Interviewer: The target is a zinc-ribbon domain-containing protein from a Candidatus Bathyarchaeota archaeon, with this sequence: MSEKGSYISYQAIIGKQVVDMKGALIGEVGDLAFDFKKPEIILRVKTKTREEVEIPSSDVLSVEDLILLKKEVKLPRVEAEMAPPSTIQLRPPEARVPEPVPTIICPNCGARAPSRAKYCPKCGNKLK

The starting binder is a nanobody: EVQLVESGGGLVQAGGSLRLSCAASGFTFGSNPMYWYRQAPGKEREWVAAIYPGGSTKYADSVKGRFTISRDNSKNTVYLQMNSLKPEDTAVYYCNVLLFFIGSGPQQYWGQGTQVTVSS

This is the structural model for those sequences.
């Protein structure tokens, strides 16, 4: 009796993210290929820079949500220093448009509303 | 358990044809690529052909145009039709699949092989 749930189909392998032994994200699987000289099946992994890295299936340690490799993979020279880590920090909360706020106070509930508002945003009372 | 069993090999004259079969069990056959490899005496095993879910196929240059891989999902069987055989096609032919088991590494499975001998 076959156990369908004990392995992952070819279609489910395509697109999985591949992470090396040190936790570095290498890319995602684009295809399974084969070595013409050795009886070995190769993962073709597409990196973020659209390069393709070939990883022998023997280098795969395990597969779950991600594919974990047995070793570190050194990517080819990457010219990614032009994108600094952004960040965001995020301007958190005030990330909304800064409001130079002429506001009025709702006479019904006391909430502040923009002075142009027709209705209180909290209680719905008509302001104009 | 995963099993692959090849059959259909034999002795044939150059220019002849053979059809190999590989009966598969123990996995979801139609969702995985299937492969044929061969190993000539004294040489390393080499890839011959592949068939993917959805039906696309690929071939080694040395057999392109002469060999055709196909599959019948209702019989869990992959085939290799070999035409215009040459003495250099003499080898043991192996069927192969790679499965990725959840929570562990991938496992390659091979059949026991079927001998093809092409006499000149």
């Amino acid at each position: 009796m076959s156990e369908k749930g004990s392995y992952i189909s070819y279609q489910a392998i395509i697109g999985k993210q591949v992470v090396d032994m040190k936790g570095a994200l290498i890319g995602e699987v684009g295809d399974l290929a084969f070595d013409f000289k050795k009886p070995e099946i190769i993962l073709r992994v597409k990196t973020k820079t659209r390069e393709e890295v070939e990883i022998p299936s023997s280098d795969v340690l395990s597969v779950e949500d991600l594919i974990l490799l047995k070793k570190e993979v050194k990517l080819p020279r990457v010219e990614a220093e032009m994108a600094p880590p952004s960040t965001i920090q995020l301007r958190p909360p005030e990330a909304r448009v800064p409001e130079p706020v002429p506001t009025i106070i709702c006479p019904n509930c006391g909430a502040r509303a923009p002075s142009r508002a027709k209705y209180c945003p909290k209680c719905g009372n008509k302001l104009k | 358990e995963v099993q692959l069993v090849e059959s259909g090999g034999g002795l044939v004259q150059a220019g002849g044809s053979l059809r190999l079969s590989c009966a598969a069990s123990g996995f979801t056959f139609g969702s995985n690529p299937m492969y044929w490899y061969r190993q000539a005496p004294g040489k390393e095993r080499e890839w011959v052909a592949a068939i993917y879910p959805g039906g696309s196929t690929k071939y080694a240059d040395s057999v392109k145009g002469r060999f055709t891989i196909s599959r019948d999902n209702s019989k869990n069987t992959v085939y290799l039709q070999m035409n215009s055989l040459k003495p250099e096609d003499t080898a043991v032919y192996y069927c192969n699949v790679l499965l990725f088991f959840i929570g562990s590494g991938p496992q390659q499975y091979w059949g026991q092989g079927t001998q093809v001998t092409v006499s000149s």

Where do they meet?

Designer: Binder CDR3 runs between target S6 to I8 and L61 to V63, making backbone hydrogen bonds on both sides. CDR1 meets target Y7 and Y10, while CDR2 and the framework reach F34, F36 and P39. Numbering is sequential along each chain, not an antibody scheme. Every structure and binding effect here is computed rather than measured. Each round mutates the reference, the best design so far.

Interviewer: What does L98V/P106L/Q108N do in CDR3?

Designer: Predicted binding is reduced, and no reliable pose emerges. In the reference, L98 rests on target I41 and S57, P106 rests on S57 and V60, and Q108 only grazes the target. Reshaping neighbouring contacts may spoil the fit, but the mutations can't be separated.

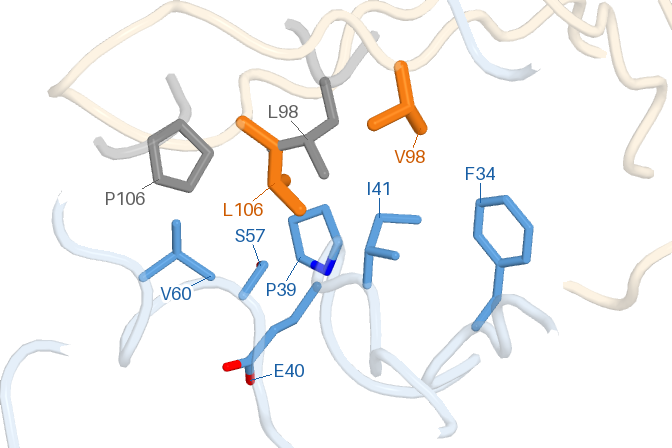
P106L and L98V near target I41, S57 and V60, with old side chains gray, new ones orange and target residues blue. The close-ups each come from a single predicted structure, whose polar contacts are dashed; the description keeps to bonds found in a majority of the models.

Interviewer: And I102R/P106A?

Designer: Predicted binding is improved, making this the reference. R102 keeps the backbone hydrogen bond to target S6 and the contact with I8, and now reaches E64, whose negative charge plausibly suits arginine. The small A106 only brushes target S57 and V60, where proline sat closely.

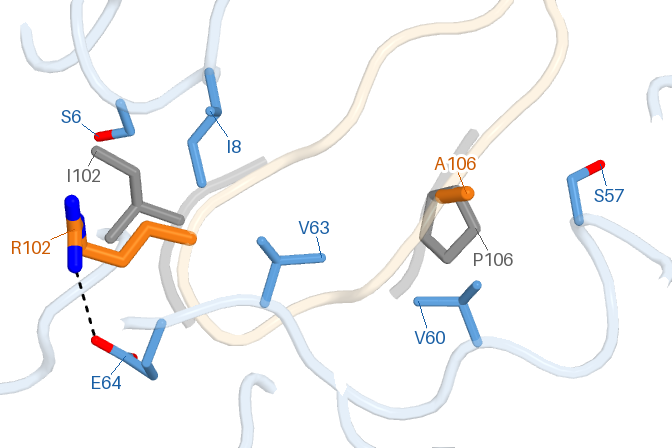
I102R and P106A beside target S6, I8, S57, V60 and E64.

Interviewer: How about T28V/L98I/G105A?

Designer: That is predicted to destabilize the complex greatly, leaving its geometry uncertain. Binder T28 hydrogen-bonds to target Y7 through both backbone and side chain, and valine lacks the hydroxyl. Isoleucine moves the branch of the side chain facing target I41, and alanine restricts the backbone near L61. Any of these could contribute.

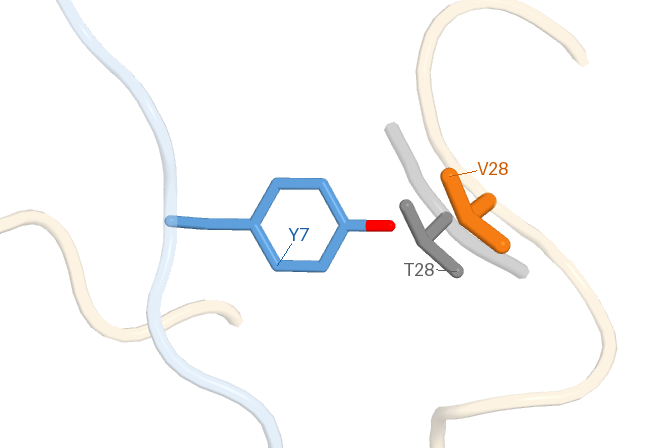
T28V beside target Y7.

Interviewer: What happens with Y52P/Q108N?

Designer: Predicted binding is sharply reduced, with no dependable pose. In CDR2, Y52 lies against target Y10 and hydrogen-bonds to the L32 backbone, while Q108 now bonds to the target P39 backbone. Proline removes the aromatic ring and asparagine shortens the reach, but whether either causes the drop is unclear.

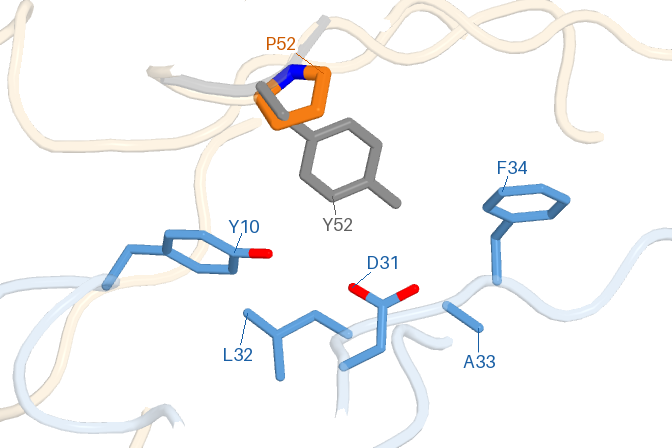
Y52P near target Y10, L32 and F34.

Interviewer: What about T28P/N32P/F100L?

Designer: A large reduction in predicted binding, and the model can't place the binder. F100 in CDR3 fills a hydrophobic pocket of target I13, L32, L43 and V63, which leucine may fill less well. The prolines also constrain CDR1, where T28 bonds to target Y7 and N32 skims Y7 and Y10.

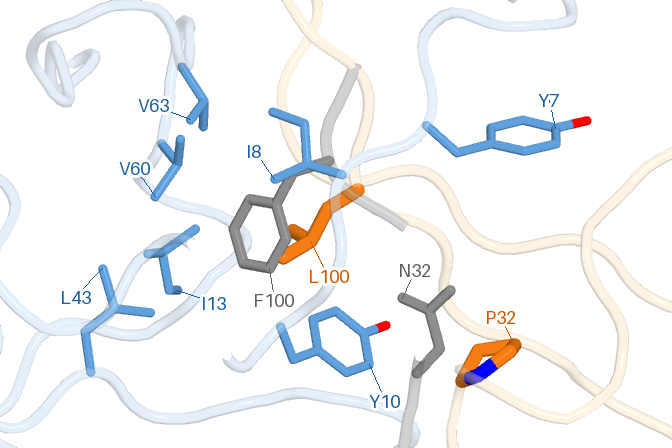
F100L and N32P near target Y7, Y10, I13, L43 and V63.

Interviewer: And N32I/F100I?

Designer: This pair is predicted to destabilize the complex severely, again without a trustworthy pose. Isoleucine is hydrophobic but lacks the broad, flat ring that F100 puts into the pocket. Shape may matter there, although replacing the polar N32 near target Y10 could also cost something.

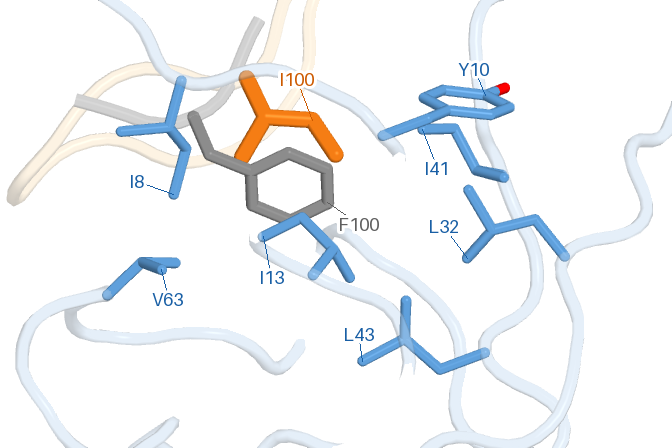
F100I among target I13, L32, L43 and V63.

Interviewer: What comes of T28L/L98D/G105F?

Designer: Predicted binding is greatly reduced, and the arrangement is unresolved. Aspartate would put a charge against hydrophobic target I41, leucine removes T28's hydroxyl, and phenylalanine adds bulk where G105 passes target V60 to S62. All are plausible liabilities.

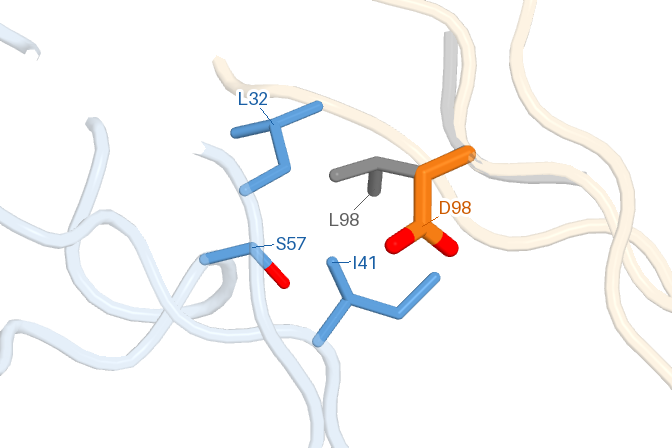
L98D near target L32, I41 and S57.

Interviewer: How does Y52P/S56I/F101I fare?

Designer: It is predicted to stabilize the complex and becomes the reference. The pose shifts. I101 touches target G5, S6 and Y7, where F101 touched only Y7. P52 gives up tyrosine's contacts and just grazes target F34, while position 56 has no lasting contact before or after. Binder Y35 leaves target I41 for P39 and a hydrogen bond to the D35 backbone. Y52P also appears in round four, so its effect seems to depend on the accompanying mutations.

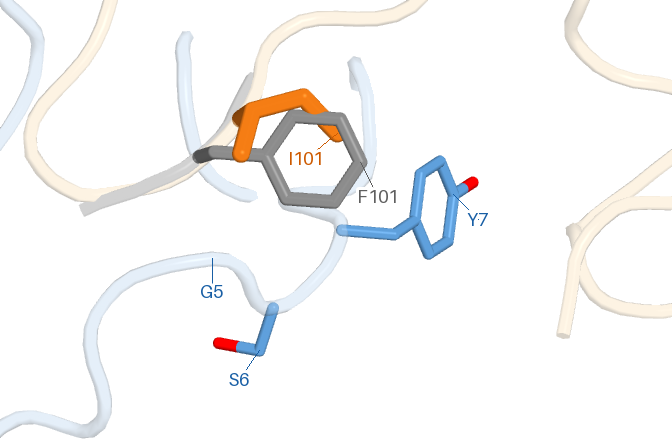
F101I alongside target G5, S6 and Y7.

Interviewer: What does N32Q/Q108R do?

Designer: It leaves predicted binding much reduced, with no credible pose. In this reference, binder N32 hydrogen-bonds to target Y10, and Q108 leans on target P39. Both replacements are longer and might not fit those spaces.

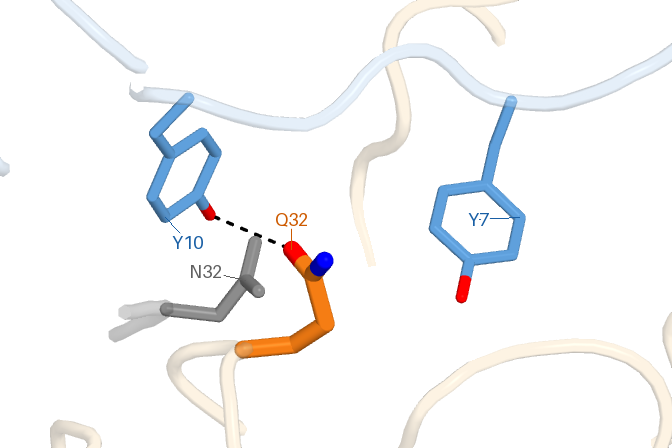
N32Q near target Y7 and Y10.

Interviewer: And F100W/I101Y?

Designer: Predicted binding is strongly reduced, and the binder has no settled position. F100 is surrounded by target Y10, I13, I41, S57, V60 and V63, so tryptophan may be too large. Tyrosine also adds bulk where I101 follows target G5 to Y7.

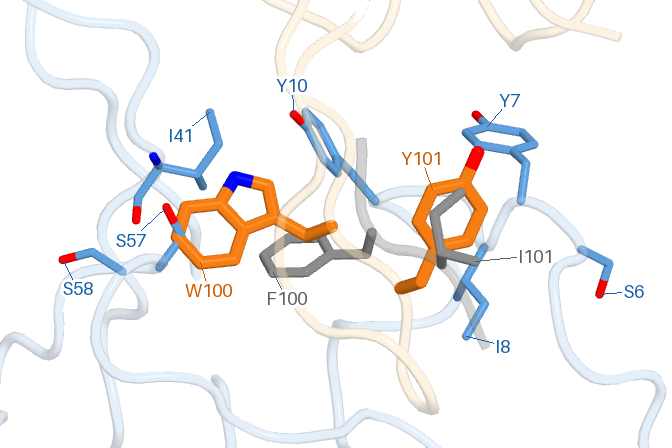
F100W and I101Y near target Y7, I8, Y10, I41 and S57.

Interviewer: What about Y35R/P52L/N96S?

Designer: Predicted binding is essentially unchanged, so the reference stays. R35 keeps the hydrogen bond to the target D35 backbone and adds one to F36, while L52 gains hydrophobic contact with F34 and F36. However, binder positions 35, 37 and 96 all lose target P39. Gains and losses may cancel.

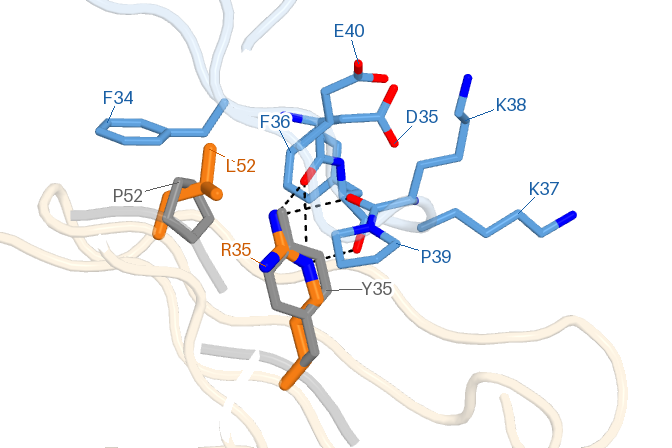
Y35R and P52L near target F34, D35, F36 and P39.

Interviewer: What follows from F27Y/K58E/Q108N?

Designer: Predicted binding is greatly improved, and this becomes the reference. Y27 keeps the aromatic contact with target Y7, position 58 moves from target F36 to I88, and N108 hydrogen-bonds to the P39 backbone. As the pose shifts, binder P33 reaches target L90, Y35 meets F34, and T28 loses its bonds to Y7. The new seating may explain the gain. Q108N appears in earlier setbacks too, so it can't take the credit alone.

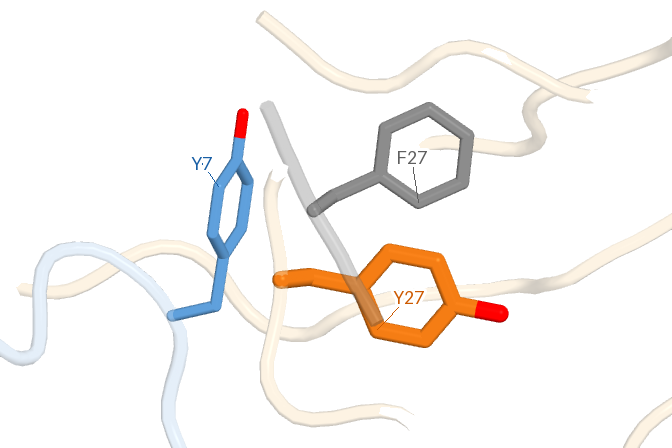
F27Y beside target Y7.

Interviewer: And N32M/I56W/R102T?

Designer: Those are predicted to destabilize the complex substantially. T102 retains the backbone bond to target S6 and adds a side-chain bond, but loses E64. W56 moves from target P92 to F36, and M32 makes only glancing contact, as asparagine did. The pose shifts, undoing the contacts of P33 with target L90 and Y35 with F34. T28's bonds return, so extra hydrogen bonds don't guarantee a better prediction.

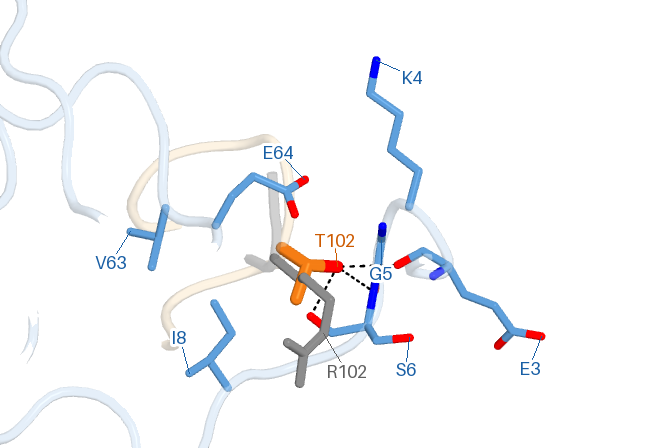
R102T near target S6, I8 and E64.

Interviewer: How about N32E/A106V?

Designer: The pair is predicted to stabilize the complex, and it takes over as the reference. E32 lies against target Y10, which N32 only brushed. V106 reaches target I41 and S57, plausibly filling space that alanine left open. Binder L98 also gains target F34 and F100 gains L32, although some outer contacts go, including I56 with target P92.

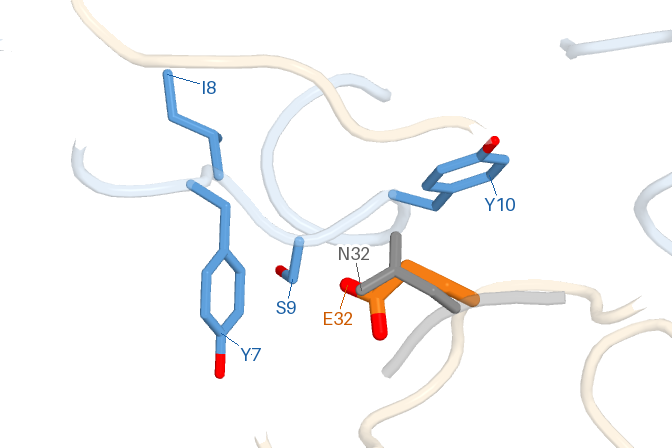
N32E near target Y7, I8, S9 and Y10.

Interviewer: What does L98N/G103P do?

Designer: Predicted binding is heavily reduced. N98 keeps the backbone bond to target Y10 and contact with I41, but loses F34 and E40. Proline has no backbone NH to donate, and G103's bonds to target V63 and E64 disappear, along with S104's bond to V63. Binder R102 also nears the like-charged target K16. Lost backbone pairing and poorer hydrophobic contact probably both matter.

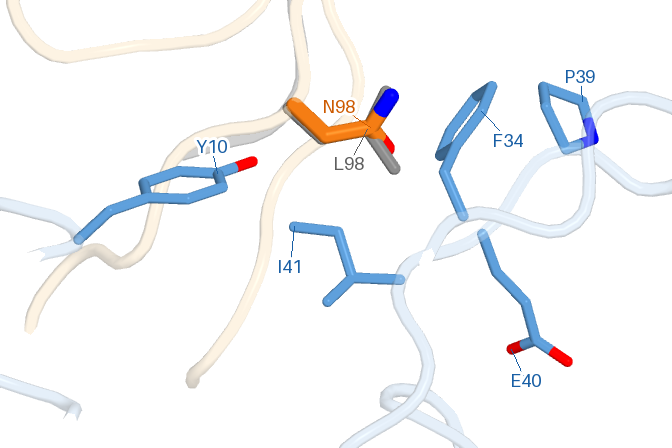
L98N near target Y10, F34, E40 and I41.

Interviewer: And G54H/S104N?

Designer: Predicted binding is about the same, so neither is kept. In CDR2, H54 touches target P92, where glycine had no lasting contact, but without evident benefit. N104 preserves serine's bond to target V63, as expected for an interaction between backbones.

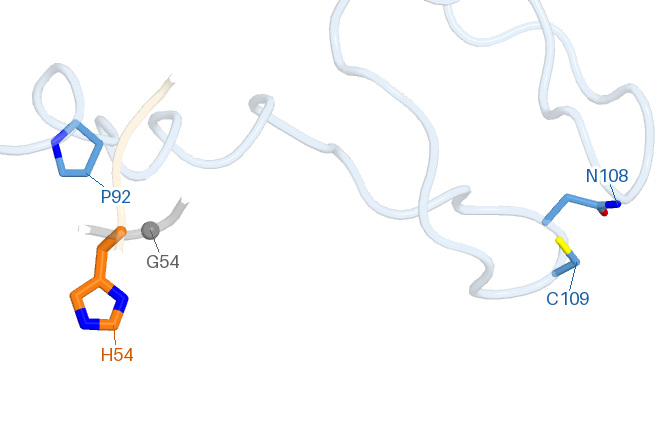
G54H near target P92, N108 and C109.

Interviewer: Which design comes out best overall?

Designer: The one from round fourteen, carrying F27Y/N32E/Y52P/S56I/K58E/F101I/I102R/P106V/Q108N. Its interface is confidently modelled, and predicted binding is greatly improved over the start. Its sequence is: EVQLVESGGGLVQAGGSLRLSCAASGYTFGSEPMYWYRQAPGKEREWVAAIPPGGITEYADSVKGRFTISRDNSKNTVYLQMNSLKPEDTAVYYCNVLLFIRGSGVQNYWGQGTQVTVSS

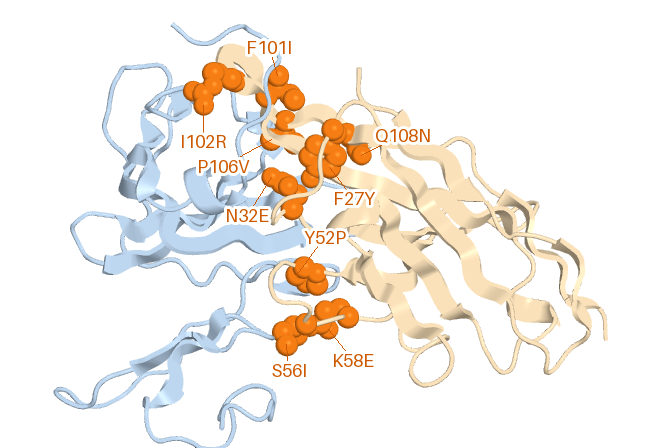
The final complex, with the target pale blue, the binder pale orange and side chains that differ from the start as orange spheres.

Interviewer: What does this target want from a binder?

Designer: The predictions favor a CDR3 that pairs its backbone with target G5, S6 and I8 through positions 100 and 102, and with V63 through 103 and 104. They favor phenylalanine at 100 in the pocket around target I13, L32 and L43, and leucine at 98 against F34 and I41. Every variant replacing either fares worse, though always alongside other mutations. Compact hydrophobic side chains suit 101 and 106, and arginine suits 102, near target E64.

Around that core, the models favor an aromatic at 27 against target Y7, glutamate at 32 against Y10, prolines at 33 and 52 by L90, and binder Y35, Y37, W47 and W110 covering target F34, F36 and P39. They argue against polar residues at 98, resizing the side chain at 100, and proline at 103, where it interrupts the backbone pairing.